# Nanobody substitutions against a Methanoregula plasmid stabilization protein

The site on this Methanoregula plasmid stabilization system protein poses a mixed chemical problem. It combines a strand whose backbone offers hydrogen bonds with neighbouring helices that carry both aromatic and charged side chains. A binder has to cover the greasy parts without burying polar groups that lack a partner. None of these binders has been made or assayed, so every structure and outcome is a prediction.

Target sequence: MKSALYFADEQTRQAFSLLASGRAEEQEIHRQLNLVFDTIAADPFCGIQVPKRLIPKVYLTKYGIDNLWKYNFHKSWRLVYSIAGNGTQLVTIIIEWLPHKEYERRFGY

Starting nanobody: QVQLVESGGGLVQPGGSLRLSCAASGSVSSLYKMGWYRQAPGEQRESVASMLSDGSTDYADSVKGRFTISRDNAKNTVALQMNSLKPEDTAVYYCHAKEFRGEAIDIYWGQGTQVTVSS

Co-folded model of the target and the binder:
Amino acid sequence: MKSALYFADEQTRQAFSLLASGRAEEQEIHRQLNLVFDTIAADPFCGIQVPKRLIPKVYLTKYGIDNLWKYNFHKSWRLVYSIAGNGTQLVTIIIEWLPHKEYERRFGY
Amino acid sequence: QVQLVESGGGLVQPGGSLRLSCAASGSVSSLYKMGWYRQAPGEQRESVASMLSDGSTDYADSVKGRFTISRDNAKNTVALQMNSLKPEDTAVYYCHAKEFRGEAIDIYWGQGTQVTVSS
């Protein structure tokens, strides 16, 4: 059986790969993201859906998505992703991962 | 392009041992992570053990000291040695692998093999 996650763009994919060769903190985030990716690939709805009115416009305009989800991991980090259908299955689109402070700044808490 | 086939499951008494094996075929040279997940009825699938391409390992706290993951790169196999088995280890165990494909991560799962720990 196979499932797939798509990075929203090449920059996001490269950012994930660079975590593996970073400092210890970055390597830990890489390890945790690997687990999170497996979890959301198995069940994309395990996160929390962001209400449409609260989605920052940058996600809608830059990525062309119509929904946004978040998944809490590693203390106070958030993975931000979207779910799309391709007719017969769901596809998960990885957008970014943010520490708590940056998430609050991005989402205007 | 990666196919995973598990073997080695079965029924065992508490305290016993089992060795699971998984053969990978296809384009295996691009796999950056291989490992094992398990799922008990009514529960979410959980990571048990994994190994990155550089040989580094990760284990669930509940299995540390009892389970050992190993890889044979020449045979493209990953194995899980399970010692001191407990009833709570009862689950379907899935072989798992990941590779990059452009802007995607392809995630592969085996069909699963049942492990039952019961007297």
């Amino acid at each position: 059986m196979k499932s797939a996650l798509y990075f929203a763009d090449e920059q996001t994919r490269q950012a994930f790969s660079l975590l593996a060769s970073g400092r210890a903190e970055e390597q830990e985030i890489h390890r945790q993201l690997n687990l999170v990716f497996d979890t959301i690939a198995a069940d994309p709805f395990c996160g929390i859906q962001v209400p449409k009115r609260l989605i920052p416009k940058v996600y809608l305009t830059k990525y062309g998505i119509d929904n946004l989800w978040k998944y809490n991991f590693h203390k106070s980090w958030r993975l931000v992703y979207s779910i799309a259908g391709n007719g017969t299955q769901l596809v998960t689109i990885i957008i970014e991962w943010l520490p708590h402070k940056e998430y609050e700044r991005r989402f205007g808490y | 392009q990666v196919q995973l086939v598990e073997s080695g499951g079965g029924l065992v008494q508490p305290g016993g041992s089992l060795r699971l094996s998984c053969a990978a075929s296809g384009s295996v040279s691009s796999l950056y992570k291989m490992g094992w997940y398990r799922q008990a009825p009514g529960e979410q699938r959980e990571s048990v053990a994994s190994m990155l391409s550089d040989g580094s390992t990760d284990y669930a706290d509940s299995v540390k000291g009892r389970f050992t993951i190993s890889r044979d790169n020449a045979k493209n196999t990953v194995a899980l040695q399970m010692n001191s088995l407990k009833p709570e280890d009862t689950a379907v165990y899935y072989c798992h692998a990941k590779e990059f494909r452009g802007e995607a991560i392809d995630i592969y799962w085996g069909q699963g093999t049942q492990v039952t720990v019961s007297s």

Residues are numbered sequentially along each chain, with no antibody numbering scheme. In the starting design, CDR3 pairs with the target's N-terminal strand, while side chains from the CDRs and framework meet target Arg31, Asn34 and Asp38 on a helix. Each variant is built on, and compared with, the best design so far, called the working design.

## p.Ile105Pro

Relative to the working design, p.Ile105Pro probably binds far worse. Ile105, in CDR3, makes backbone hydrogen bonding with target Leu5 and packs against target Phe7 and Phe37. The variant cannot be placed on the target with confidence. Proline has no amide hydrogen and restricts the backbone, so it plausibly disrupts the strand pairing. Ile105 stays.

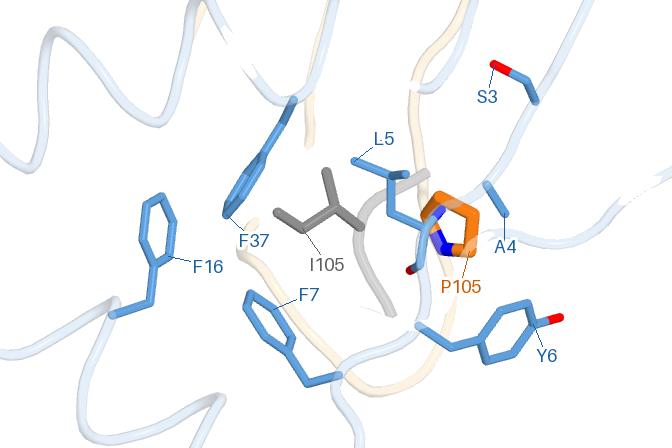
The p.Ile105Pro variant is laid onto the earlier pose near target Leu5, Phe7 and Phe37, with the old side chain gray, the new one orange and target residues blue. Dashes in these pictures mark polar contacts in a single prediction; some don't hold up in repeat predictions, and the text doesn't count them.

## p.Glu103Ile

Judged against the working design, the p.Glu103Ile variant's predicted hold on the target is much firmer. Glu103, in CDR3, lies against target Asp9 and Glu10 and hydrogen-bonds to the latter's backbone, placing acid beside acid. Isoleucine keeps the main-chain pairing with target Phe7 and still packs on target Glu10. Relief of charge repulsion, perhaps helped by isoleucine's preference for strands, seems to outweigh the lost hydrogen bond. The substitution is carried forward.

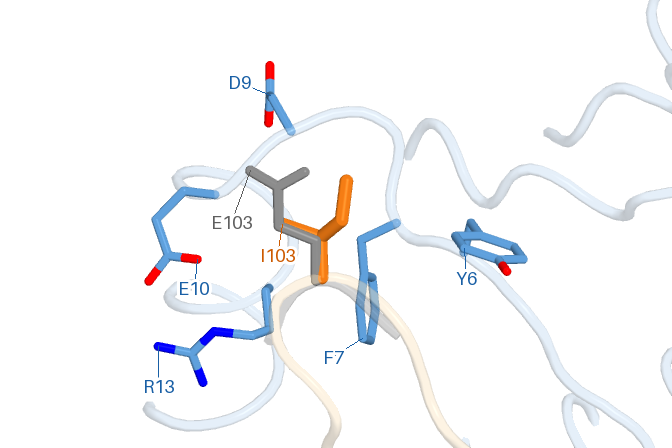
Binder p.Glu103Ile is shown with target Phe7, Asp9 and Glu10.

## p.Phe100Leu

With p.Phe100Leu, the binder may well bind the target less avidly. Phe100, in CDR3, rests on target Arg13 and Phe16. Leucine reaches only the arginine, and binder Ile103 slips off target Glu10. Reduced packing may account for the decline in this background. Phe100 is retained.

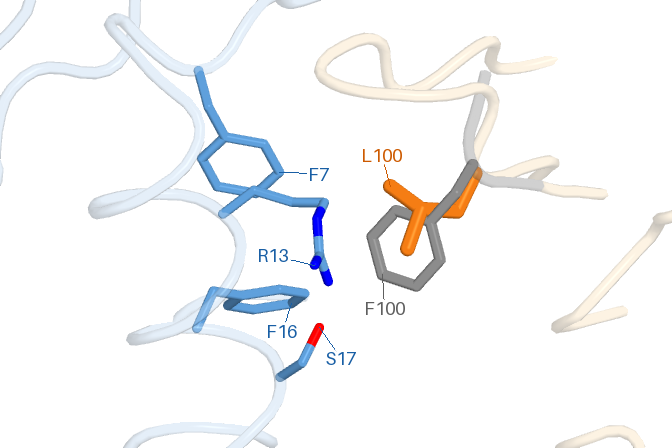
Binder p.Phe100Leu is shown with target Phe7, Arg13 and Phe16.

## p.Asp58Tyr

Versus the working design, p.Asp58Tyr is predicted to bind far worse. Asp58, in CDR2, packs against target Arg31 and forms a salt bridge with it. The neutral tyrosine only grazes target Arg31 and Leu35. Some packing appears elsewhere, but it apparently cannot replace the ion pair, and Asp58 stays.

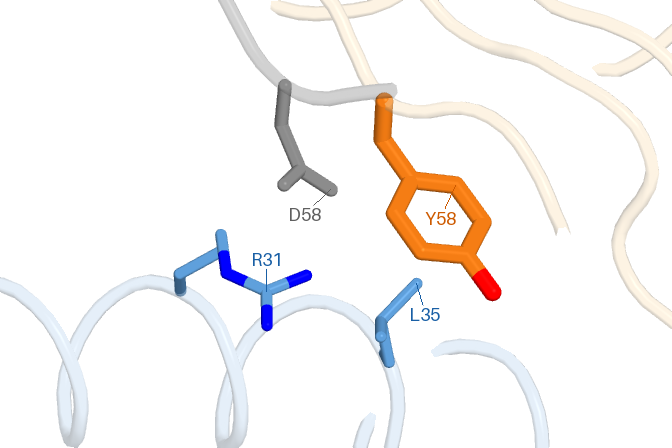
Binder p.Asp58Tyr is shown with target Arg31 and Leu35.

## p.Met34Val

As a result of p.Met34Val, predicted affinity increases. Neither residue at this CDR1 position makes lasting contact with the target. Elsewhere, binder Gln1 gains packing on target Lys2 and binder Lys98 on target Asn34, while binder Tyr37 and His96 lose packing on target Asp38. These shifts do not clearly explain the gain. Position 34 usually faces the nanobody core, so valine may act by adjusting the loop. Val34 joins the working design.

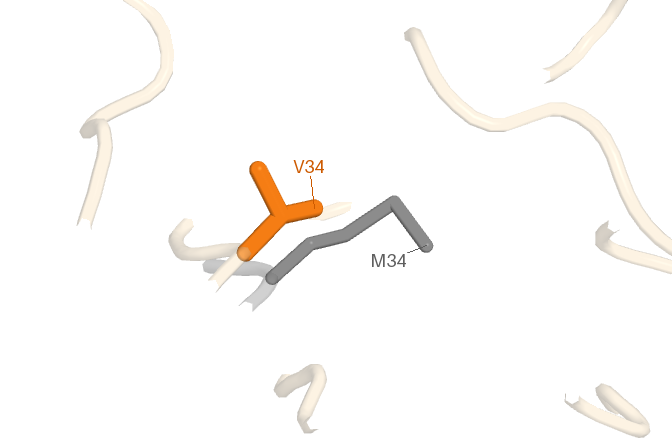
Binder p.Met34Val is shown with no target residue near enough to draw.

## p.Lys33Ile

Our model suggests that p.Lys33Ile enhances recognition of the target. Lys33, in CDR1, forms a salt bridge with target Asp38 in the starting design, but in the working design it merely packs on target Asn34. Isoleucine keeps that packing, and binder Tyr37 settles back against target Asp38. A compact hydrophobic group may do this job better than a flexible, charged one that is costly to desolvate. Ile33 is carried forward.

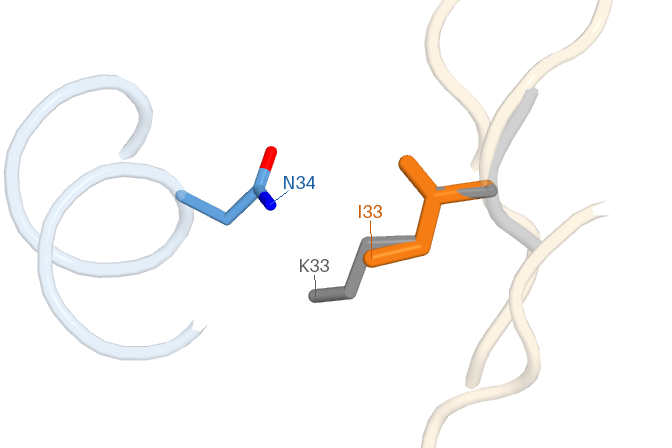
Binder p.Lys33Ile is shown with target Asn34.

## p.Tyr32Leu

Relative to the working design, p.Tyr32Leu probably binds much worse. Tyr32, in CDR1, packs on target Phe16 and Asn34 and hydrogen-bonds to the asparagine. Leucine holds no stable contact, and binder Ile33, Leu52 and Asp58 lose their packing along the helix. The tyrosine side chain appears to help seat this whole side of the binder, and it is kept.

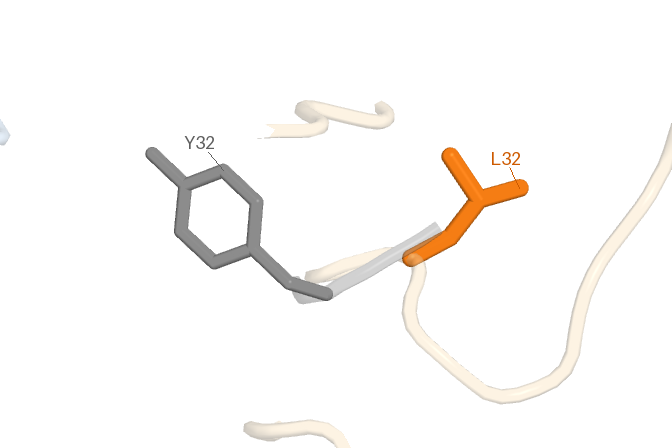
Binder p.Tyr32Leu is shown with the old binder laid onto the new pose and no target residue near enough to draw.

## p.Ile105Phe

Judged against the working design, the p.Ile105Phe variant's modelled hold is looser. Phenylalanine preserves the backbone pairing with target Leu5 and the packing on target Phe7 and Phe37, and it also reaches target Phe16. However, binder Tyr32, Ile33 and Lys98 each give up an interaction with target Asn34. The larger ring may wedge the binder out of position, so added contact need not mean better fit. Ile105 remains.

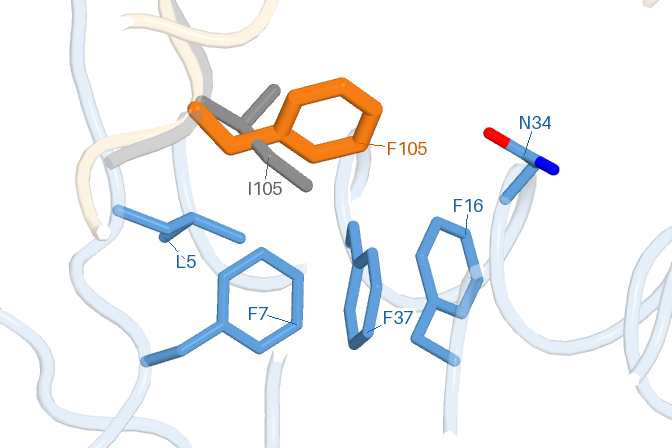
Binder p.Ile105Phe is shown with target Leu5, Phe7, Phe16, Asn34 and Phe37.

## p.Tyr32Phe

With p.Tyr32Phe, the binder may well bind about as before. Phenylalanine still packs on target Phe16, although the hydrogen bond and packing with target Asn34 disappear. Set beside the leucine variant, this suggests that the aromatic ring matters and the hydroxyl is dispensable. The working design keeps Tyr32.

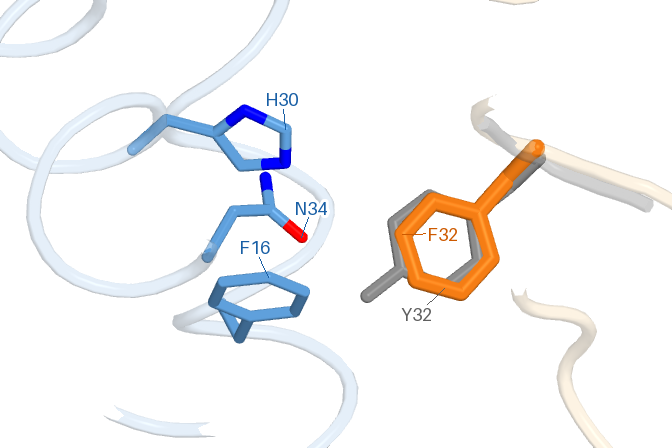
Binder p.Tyr32Phe is shown with target Phe16, His30 and Asn34.

## p.Ile107Tyr

Versus the working design, p.Ile107Tyr is expected to bind far worse. Ile107, in CDR3, pairs its backbone with target Ser3 and packs on target Leu5. Tyrosine abandons both for the helix, hydrogen-bonding to target Phe37 and Asp38 and packing on target Asp38 and Ala41. Binder Asp106 also loses its packing on target Lys2. The bulky ring seems to pry this end of the strand pairing apart, and Ile107 stays.

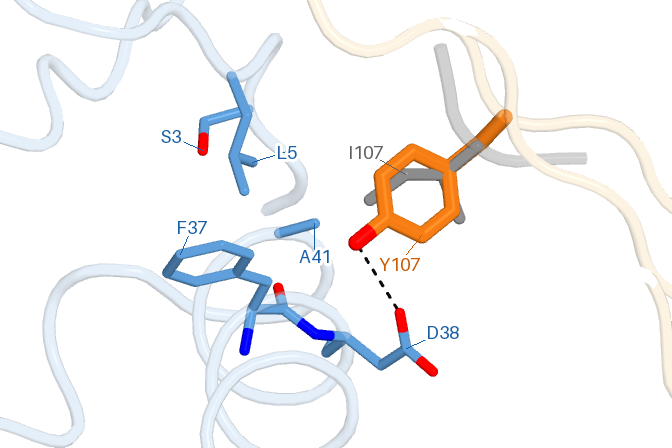
Binder p.Ile107Tyr is shown with target Ser3, Leu5, Phe37, Asp38 and Ala41.

## p.Tyr32Thr

As a result of p.Tyr32Thr, predicted affinity decreases sharply. Threonine loses tyrosine's contacts with target Phe16 and Asn34, and binder Ile33, Leu52 and Asp58 again lose their helix packing. A hydroxyl on a short side chain evidently cannot stand in for the ring. Tyr32 is retained.

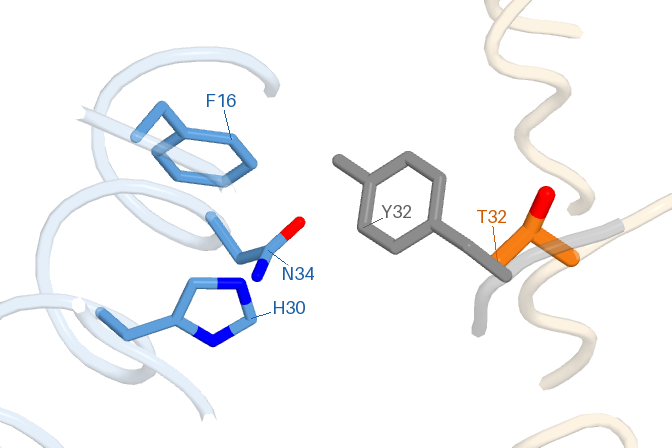
Binder p.Tyr32Thr is shown with target Phe16, His30 and Asn34.

## p.Lys98Arg

Our model suggests that p.Lys98Arg greatly hinders recognition of the target. Lys98, in CDR3, packs on target Asn34, hydrogen-bonds to its side chain and backbone, and forms a salt bridge with target Asp38. Arginine makes the same contacts, so they do not explain the result. Its broader guanidinium group may fit less comfortably. Lys98 stays.

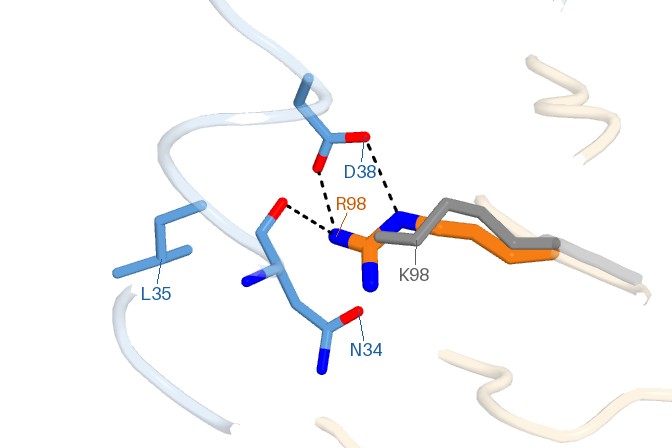
Binder p.Lys98Arg is shown with target Asn34, Leu35 and Asp38.

## p.Ile33Thr

Relative to the working design, p.Ile33Thr probably binds far worse. Where isoleucine packs on target Asn34, threonine only brushes target Asn34 and Asp38. Binder Tyr32 moves from target Phe16 to His30, and binder Tyr37 loses its hydrogen bond to target Asp38. Both residues are branched, so nonpolar bulk is the likelier source of isoleucine's advantage. Ile33 is kept.

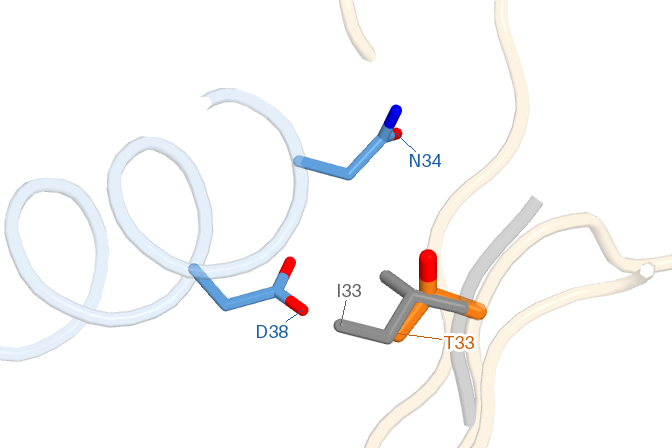
Binder p.Ile33Thr is shown near target Asn34 and Asp38, with the old binder laid onto the new pose.

## p.Asp58Glu

Judged against the working design, the p.Asp58Glu variant's predicted hold is neither firmer nor looser. Glutamate preserves both the packing and the salt bridge with target Arg31. Together with the tyrosine variant, this implies that negative charge matters more than exact length. Asp58 remains.

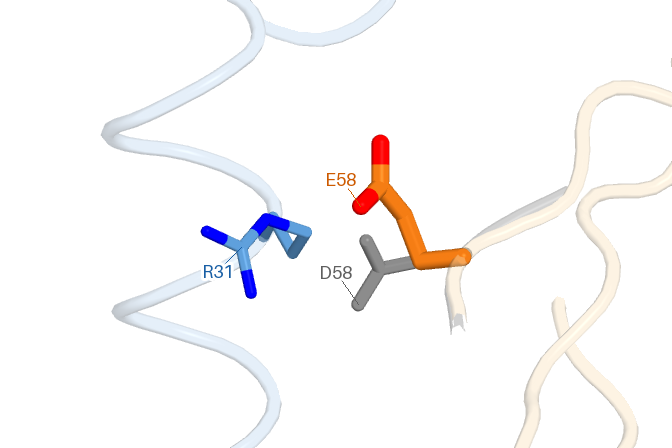
Binder p.Asp58Glu is shown with target Arg31.

## p.Tyr108Gly

With p.Tyr108Gly, the binder may well bind far less avidly. Tyr108, at the end of CDR3, packs on target Lys2, and the glycine variant yields no reliable bound structure. Glycine removes that surface and adds flexibility between Ile107 and Trp109, which both pair with the target backbone. Either effect could be responsible. Tyr108 stays.

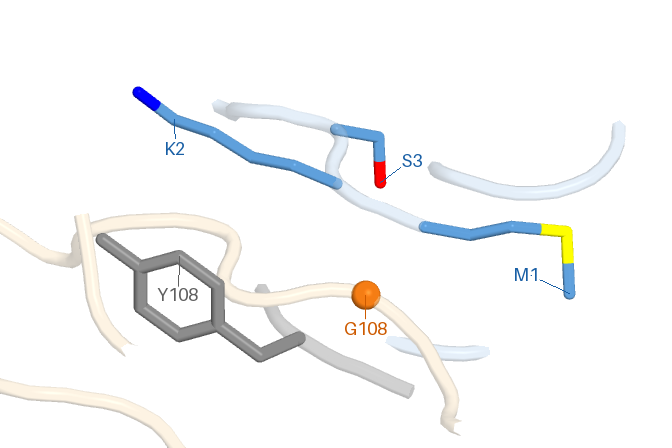
The p.Tyr108Gly variant is laid onto the earlier pose near target Met1, Lys2 and Ser3.

## p.Asp106Leu

Versus the working design, p.Asp106Leu is predicted to bind about equally well. Asp106, in CDR3, packs on target Lys2 and forms a salt bridge with it, whereas leucine only skims target Ser3 and Ala4. Binder Arg101 also ceases to lie near target Lys2. The ion pair may be worth little, or its loss may be offset by separating those positive charges. Asp106 is retained.

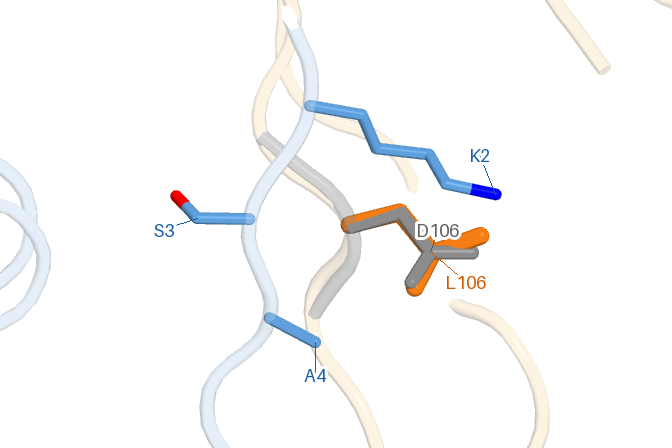
Binder p.Asp106Leu is shown with target Lys2, Ser3 and Ala4.

## p.Phe100Leu with Ile33 and Val34

As a result of p.Phe100Leu, predicted affinity roughly holds. Phe100 now packs on target Phe7, Arg13 and Phe16, and leucine again touches only the arginine. Unlike in the earlier comparison, binder Ile103 keeps its packing on target Glu10. The cost of losing the ring thus seems to depend on the rest of the design. Phe100 stays.

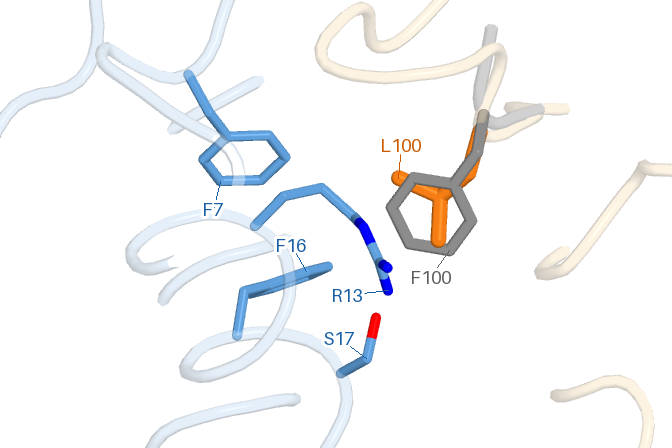
Binder p.Phe100Leu is shown with target Phe7, Arg13, Phe16 and Ser17.

## p.Leu52Ser

Our model suggests that p.Leu52Ser hinders recognition of the target. Leu52, in CDR2, packs against target His30, while serine makes no persistent contact. It is probably too small and polar to cover the histidine ring, and new packing of binder Lys98 on target Asp38 does not compensate. Leu52 is kept.

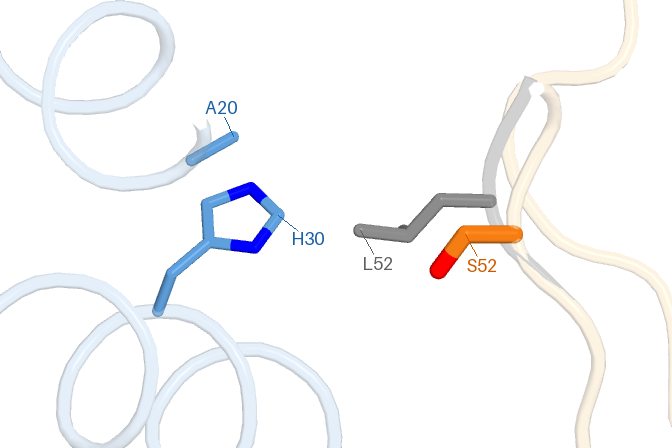
Binder p.Leu52Ser is shown with target Ala20 and His30.

## The resulting design

The best design overall is p.Lys33Ile + p.Met34Val + p.Glu103Ile. Its interface is modelled with confidence, and it is predicted to bind far better than the starting nanobody.

Final sequence: QVQLVESGGGLVQPGGSLRLSCAASGSVSSLYIVGWYRQAPGEQRESVASMLSDGSTDYADSVKGRFTISRDNAKNTVALQMNSLKPEDTAVYYCHAKEFRGIAIDIYWGQGTQVTVSS

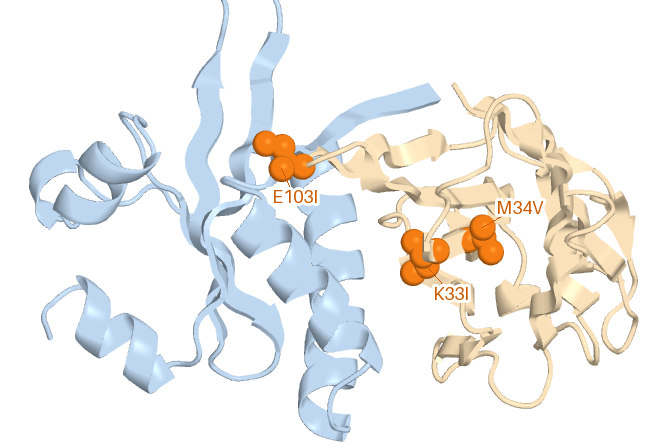
The final complex has the target in pale blue and the binder in pale orange, with side chains that differ from the start as orange spheres.

## What this target wants from a binder

Along the target strand, the predictions favor unbroken backbone pairing through binder positions 103, 105, 107 and 109. Isoleucine suits 105 and 107, where it packs on target Leu5, Phe7 and Phe37, and also 103, where it avoids putting an acid beside target Asp9 and Glu10.

On the helices, they favor an aromatic ring at binder position 32 against target Phe16, hydrophobic bulk at 33 and 52 against target Asn34 and His30, an acid at 58 for target Arg31, and lysine at 98 for target Asn34 and Asp38. Valine at binder position 34 appears to help indirectly. Position 106 tolerates leucine, while position 100 does so only in the later background.

The predictions argue against proline at 105, glycine at 108, large rings at 58, 105 or 107, arginine at 98, and smaller side chains that give up the packing at 32, 33 or 52.